User: The target is the Arm DNA-binding domain-containing protein from Bacteroides fragilis: MANLFITIVPTKKMLNGKHKVRIAVSHNLATRYIPTNIIIDAENEFKNGKVVKRPDKDILNARLKKIYDMYYERCMKIEYANTLTCTQLIKYCIFAESR

The starting nanobody, numbered sequentially along its chain, is: QVQLVESGGGLVQAGGSLRLSCAASGNVSFIANAGWYRQTPGSQRELVATIIGIDYLDAGNTNYVDSVKGRFTISGDNAKNTVYLQMSSLKPEDTAVYYCNLDAYLSDDDEDSDYWGQGTQVTVSS

Structure prediction before any mutation:
Amino acid sequence: MANLFITIVPTKKMLNGKHKVRIAVSHNLATRYIPTNIIIDAENEFKNGKVVKRPDKDILNARLKKIYDMYYERCMKIEYANTLTCTQLIKYCIFAESR
Amino acid sequence: QVQLVESGGGLVQAGGSLRLSCAASGNVSFIANAGWYRQTPGSQRELVATIIGIDYLDAGNTNYVDSVKGRFTISGDNAKNTVYLQMSSLKPEDTAVYYCNLDAYLSDDDEDSDYWGQGTQVTVSS
Repeated sequence: MANLFITIVPTKKMLNGKHKVRIAVSHNLATRYIPTNIIIDAENEFKNGKVVKRPDKDILNARLKKIYDMYYERCMKIEYANTLTCTQLIKYCIFAESR
Repeated sequence: QVQLVESGGGLVQAGGSLRLSCAASGNVSFIANAGWYRQTPGSQRELVATIIGIDYLDAGNTNYVDSVKGRFTISGDNAKNTVYLQMSSLKPEDTAVYYCNLDAYLSDDDEDSDYWGQGTQVTVSS
């Protein structure tokens, strides 16, 4: 089964120094990332799966929970997921035409 | 080789509507998130709208700058690798160059990347 968690990937820092919050998907011995539309200004604004140290953190964390729950439900509904690579699983989590 | 083709800009009177399109061609497998940004001369490029899960519209999947809420709608179609911005009740202050941004996986890649359009001019006359 796929494991999903909320993270940042410091090596994929944007050119302006900011970070996209991402959903990590671990599946079949690989980990790949679904970028979200939640952007934070610095690495230290993210800790233990949550946005911290900014005035709008509660709004951003609520949006992240909705995004996480959406992808979690989609990934868990995919039939025969064991036959898919991690990137293929992510594709089906993103598309509406998953099984 | 990925190409982003923006269309739908132009001149429109205040109160009018435009629909911007941004289509990705080449070896894009799927779009993970997308956005529209705008820029006026002398200013930084600003976020207008973003979307994740572009085949689904619900309250948690889109985000808008306050000045366009209720007037603009971002949407997309991952089967066509295309993102849209429906712009209604346009105001002169919406005049800008509009850029699309796609964060997408290519067919041969296990990592996503950002792609940017060339920009399309929107001019709203009073």

Expert: Every structure and effect described here is computed by a predictive model, not measured.

User: What does Y56F do in the binder's CDR2?

Expert: It is predicted to be neutral. Y56 rests against the target's R74 and F95, whereas F56, lacking the hydroxyl, leans on M70 instead. One contact seems to substitute for the others, and the starting design remains the current lead.

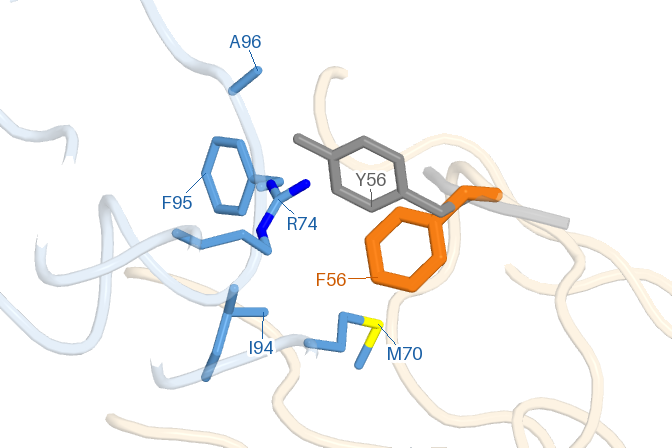
Y56F near target M70, R74 and F95, with the old side chain in gray, the new one in orange and target residues in blue. Each close-up shows one of several predicted models, with close polar atoms joined by dashes; a bond that most other predictions lack is treated as absent in the text.

User: What about Y105R in CDR3?

Expert: This edit is predicted to diminish binding severely. Y105 hydrogen-bonds to the backbone of target Y33 and lies against T87. The mutant cannot be placed reliably, so its contacts are unknown. A flexible, positive side chain may be a poor substitute for the ring, especially near the target's R32.

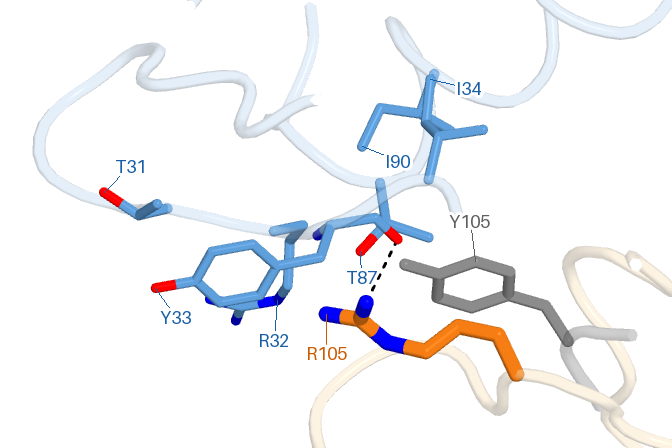
Y105R with target R32, Y33, T87 and I90.

User: And A32L in CDR1 together with D55P in CDR2?

Expert: The pair is predicted to be damaging. L32 keeps alanine's contact with target P35 and also reaches I94, while P55 loses the aspartate's faint contact with I94, F95 and A96. Elsewhere, binder N33 loses its hydrogen bond to the target's T36 backbone, and binder D110 its salt bridge to R32. Either the added bulk or proline's rigidity could be responsible.

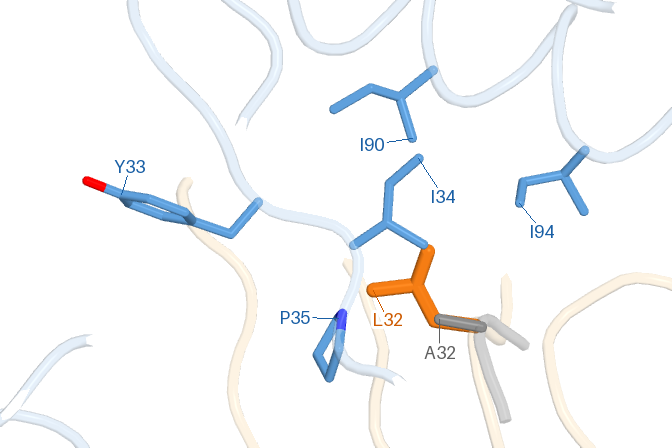
A32L with target P35, I90 and I94.

User: How does F30Y in CDR1 fare?

Expert: It is predicted to be strongly deleterious. F30 sits on a largely hydrophobic helical patch formed by target I90, K91, I94 and F95. Y30 keeps most of that but loses I90, and binder Y105 comes away from target T87. The patch probably has no good place for a polar hydroxyl.

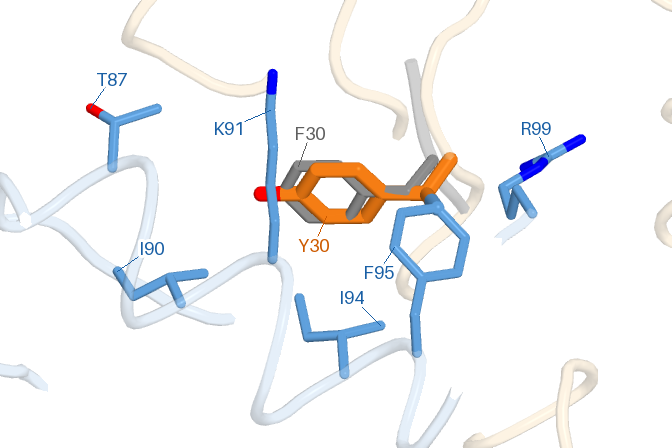
F30Y with target I90, K91, I94 and F95.

User: What happens with T50F in CDR2 and D112N in CDR3?

Expert: Together they are predicted to diminish binding sharply. F50 lies against target T36 and N37 but cannot make threonine's hydrogen bond to N37. N112 retains the backbone hydrogen bond to target K12, yet loses the salt bridge to R22 and the contact with P35. Each edit removes a polar interaction, and this mutant cannot separate their costs.

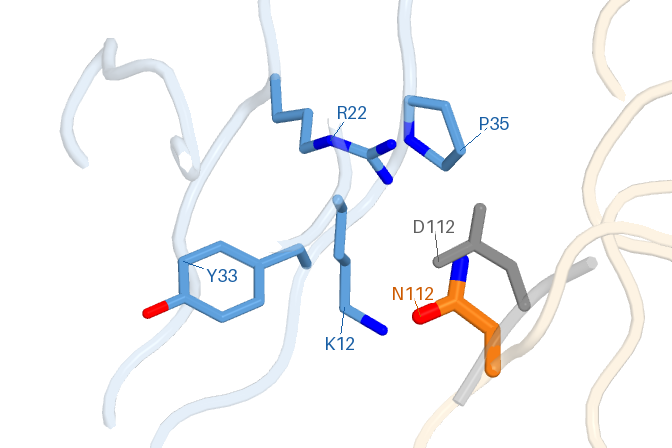
D112N with target K12, R22 and P35.

User: What does S29G do in CDR1?

Expert: The edit is predicted to be tolerated, with no real change. S29 only grazes target K91 and F95, and glycine still grazes K91, so the side chain appears to contribute little. The starting design is still the current lead.

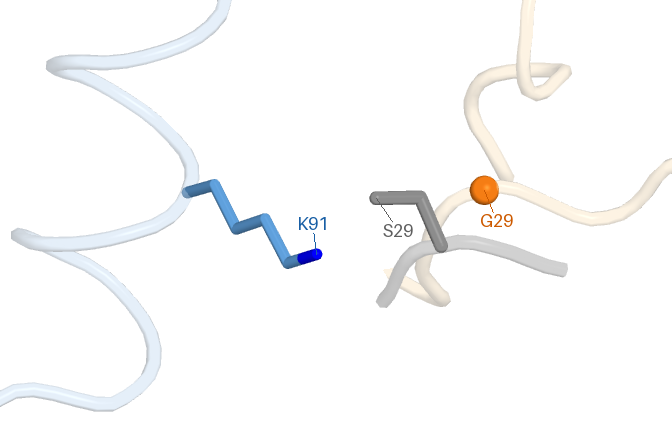
S29G beside target K91.

User: What about G53S with D55N, both in CDR2?

Expert: This mutant is predicted to boost binding. G53 merely brushes target Y71, whereas S53 hydrogen-bonds to the backbone of I94. N55 drops a negative charge and stays peripheral, just brushing F95. Binder F30 also gains contact with target T87, and binder W116 with M14. The serine's bond is a plausible cause, though neither edit is tested alone. Both are carried forward in what is now the current lead.

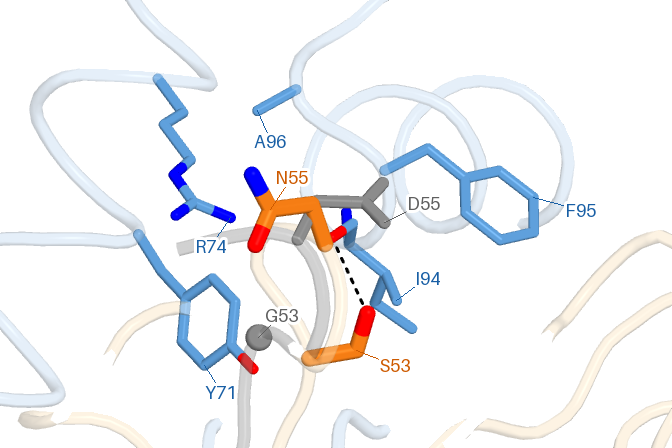
G53S and D55N with target Y71, R74, I94 and F95.

User: What if that serine changes, as in S53T?

Expert: That is predicted to be highly damaging. The hydrogen bond to the target's I94 backbone disappears, and T53 finds no lasting contact. Binder N78, in the framework, also parts from target F95. Threonine still has a hydroxyl, but its extra methyl may keep that group from lining up with the backbone.

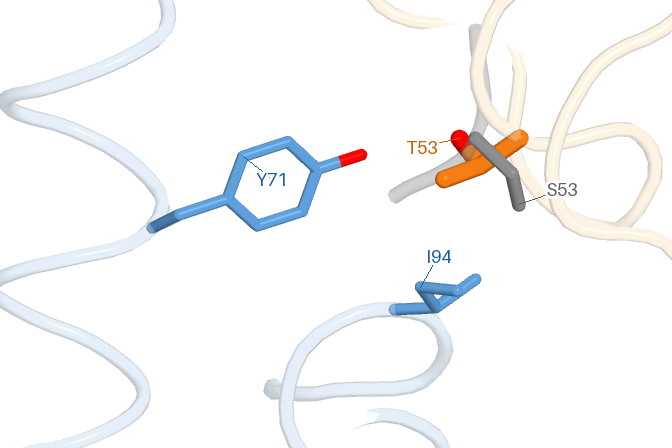
S53T with target Y71 and I94.

User: How about N33E in CDR1 with E111S in CDR3?

Expert: The combination is predicted to be very deleterious. In the current lead, N33 hydrogen-bonds to target K20 and the T36 backbone and touches P35. E33 forms salt bridges with K20 and R22 instead, while S111 gives up glutamate's salt bridge to K12. The binder shifts, and its T50 separates from target N37. The new charge pairs apparently fail to repay these losses, though the blame cannot be assigned to one edit.

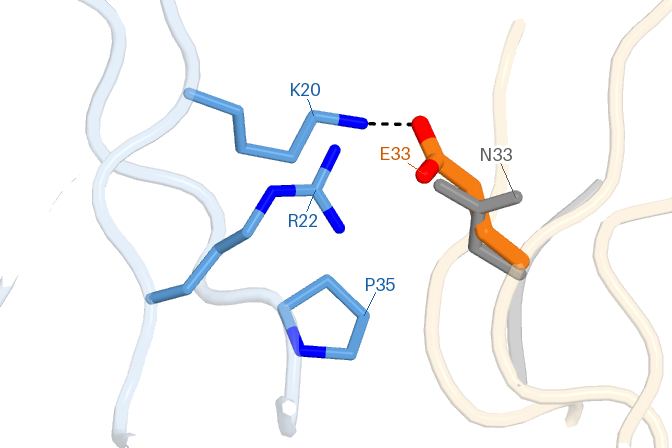
N33E with target K20, R22 and P35, with the old binder laid onto the new pose.

User: And S53W plus I54L in CDR2?

Expert: These edits are predicted to diminish binding greatly. W53 trades the hydrogen bond to the target's I94 backbone for contact with F95. I54 hardly reaches F95, whereas L54 settles against M70 and Y71. Farther away, binder N33 and D114 lose contacts with target K20. The added hydrophobic contact may not make up for the serine's bond, or the larger side chain may disturb the fit.

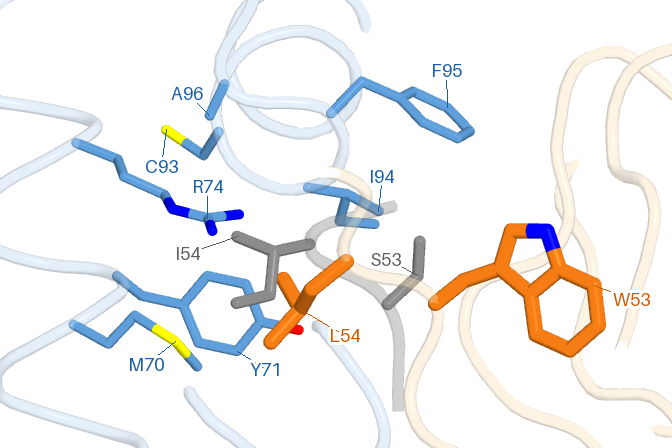
S53W and I54L with target M70, Y71, I94 and F95.

User: What is the effect of D110P in CDR3?

Expert: It is predicted to be severely damaging. D110 holds target R32 through a salt bridge and a backbone hydrogen bond, and it also hydrogen-bonds to T87. P110 still touches R32 and bonds to T87 through its backbone, but both polar links to R32 are gone. Proline lacks a charge and a backbone NH, and it may also constrain the loop.

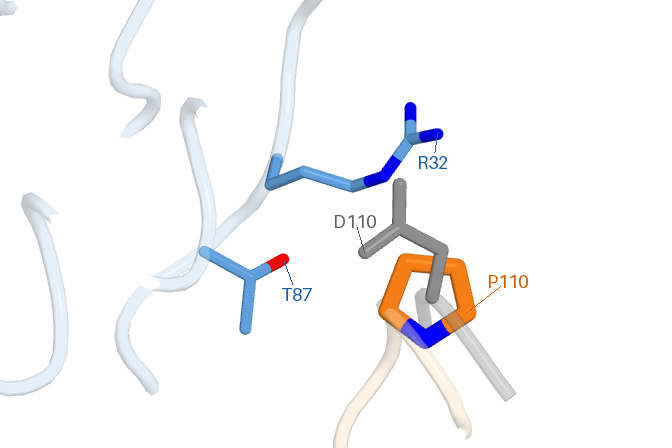
D110P with target R32 and T87.

User: What does I52P do in CDR2?

Expert: The prediction is that it diminishes binding. I52 spans target T36, N37 and I67, while P52 reaches only N37. Binder T50 also loses its hydrogen bond to N37. Isoleucine's longer side chain probably fills the space between the target's loop and helix better.

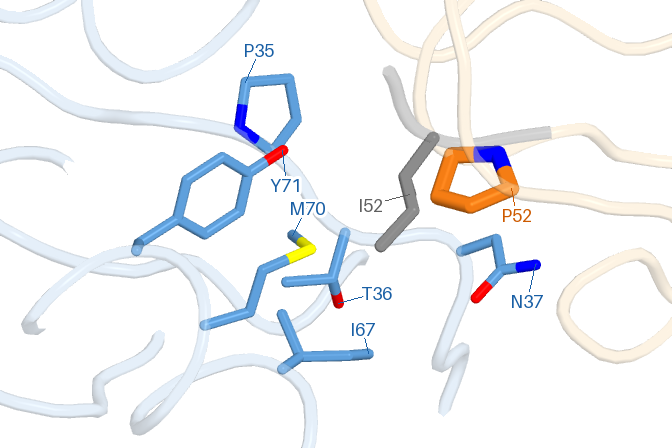
I52P with target T36, N37 and I67.

User: What about S53T paired with I54A?

Expert: This mutant is predicted to be deleterious relative to the current lead, though less so than S53T alone. T53 again lacks the hydrogen bond and only skims target I94. A54 nestles against Y71 and I94, where isoleucine had just a faint contact with F95. A smaller neighbor may let the loop partly accommodate threonine, but that does not show how I54A would behave beside serine.

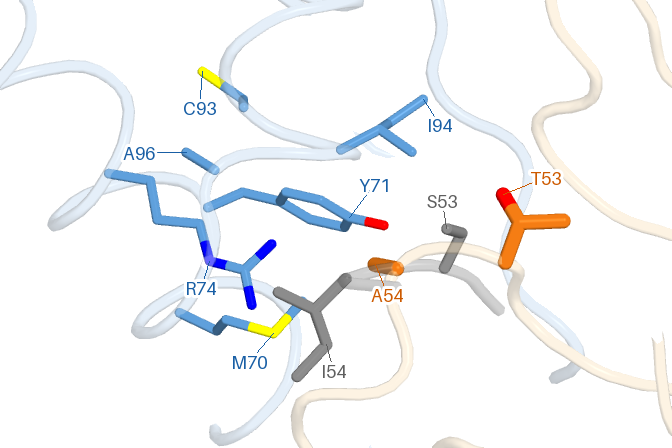
I54A and S53T with target M70, Y71 and I94.

User: How do A32V in CDR1 and Y105E in CDR3 fare together?

Expert: They are predicted to be strongly damaging. In the current lead, A32 touches target P35, and Y105 engages the Y33 backbone and T87. No dependable binding arrangement emerges for the mutant. Both charged replacements of Y105 share this result, which suggests a need for the tyrosine, although valine could contribute here.

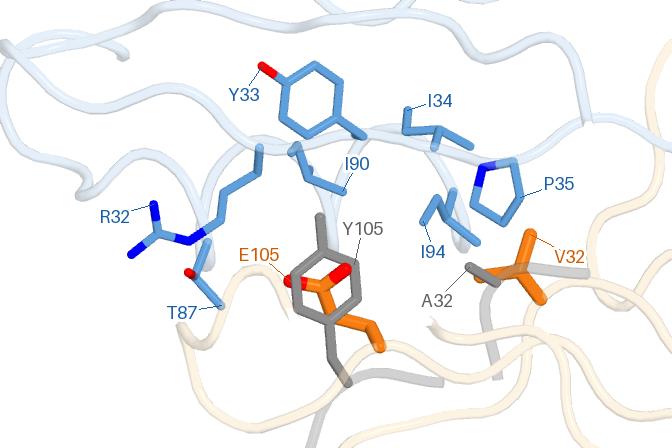
Y105E and A32V with target Y33, P35, T87 and I90.

User: What happens with D114S in CDR3?

Expert: It is predicted to be beneficial. D114 forms a salt bridge with target K20, which S114 scarcely contacts. Binder D103, already paired with K20, now fits more closely against it, and binder D108 gains a backbone hydrogen bond to target T85 and contact with Q88. Binder N33 loses its hold on K20, and D103 its salt bridge to R22, so the contacts do not clearly explain the gain. Removing one charge may let this acidic loop settle better. D114S joins G53S and D55N in the current lead.

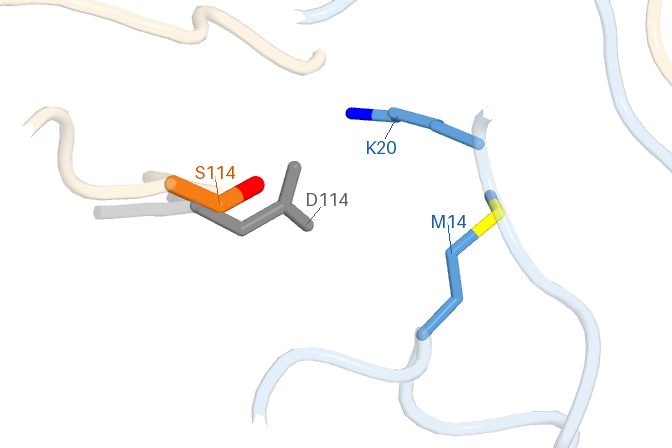
D114S with target M14 and K20.

User: What does Y56F do in this background?

Expert: It is predicted to be neutral again. Here Y56 hydrogen-bonds to the backbone of target F95 and E97 and lies along F95 through S98, while F56 only brushes R74 and A96. The contacts do not explain why so much can be lost without cost, though the target's chain end may be a loose anchor. The current lead is unchanged.

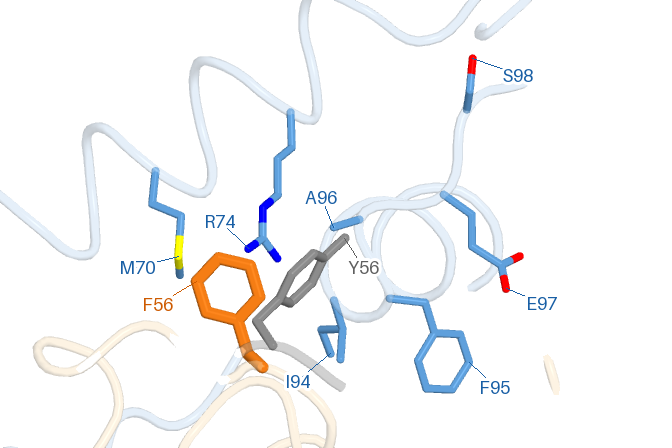
Y56F with target R74, F95, A96, E97 and S98.

User: Which design is best overall, and what does this target want from a binder?

Expert: The best design carries G53S, D55N and D114S. It is predicted to bind better than the start, with a confidently modelled interface. Its sequence is: QVQLVESGGGLVQAGGSLRLSCAASGNVSFIANAGWYRQTPGSQRELVATIISINYLDAGNTNYVDSVKGRFTISGDNAKNTVYLQMSSLKPEDTAVYYCNLDAYLSDDDEDSSYWGQGTQVTVSS

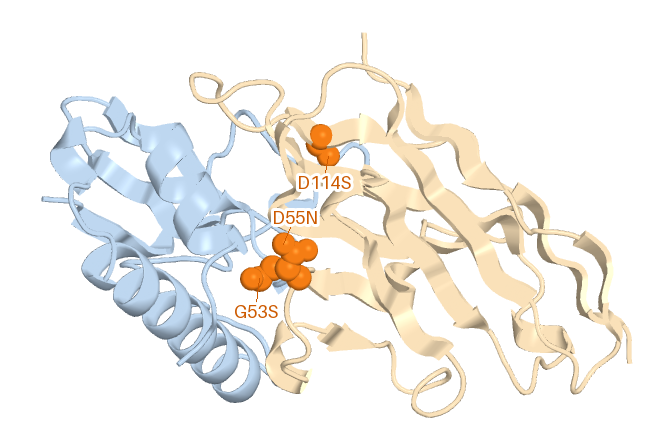
The whole final complex, with the target in pale blue, the binder in pale orange and the side chains that differ from the start as orange spheres.

The predictions favor a binder that covers the target's hydrophobic surfaces and places small polar groups precisely. They favor phenylalanine at binder position 30, against target I90, I94 and F95, and isoleucine at 52, between T36 and I67. Position 53 suits serine, which reaches the target's I94 backbone, and 105 suits tyrosine, which bonds to the Y33 backbone. Aspartate is preferred to proline at 110, near target R32 and T87.

Binder N33 and T50, which hydrogen-bond to target T36 and N37, look worth keeping, as do the acidic E111 and D112 facing K12 and R22. That evidence comes only from paired edits. Not every salt bridge helps, since serine is favored over aspartate at binder 114, and positions 29 and 56 tolerate the changes tried.

The predictions argue against a hydroxyl on the ring at binder 30, branching or bulk at 53, a charge at 105, and proline at 52 or 110.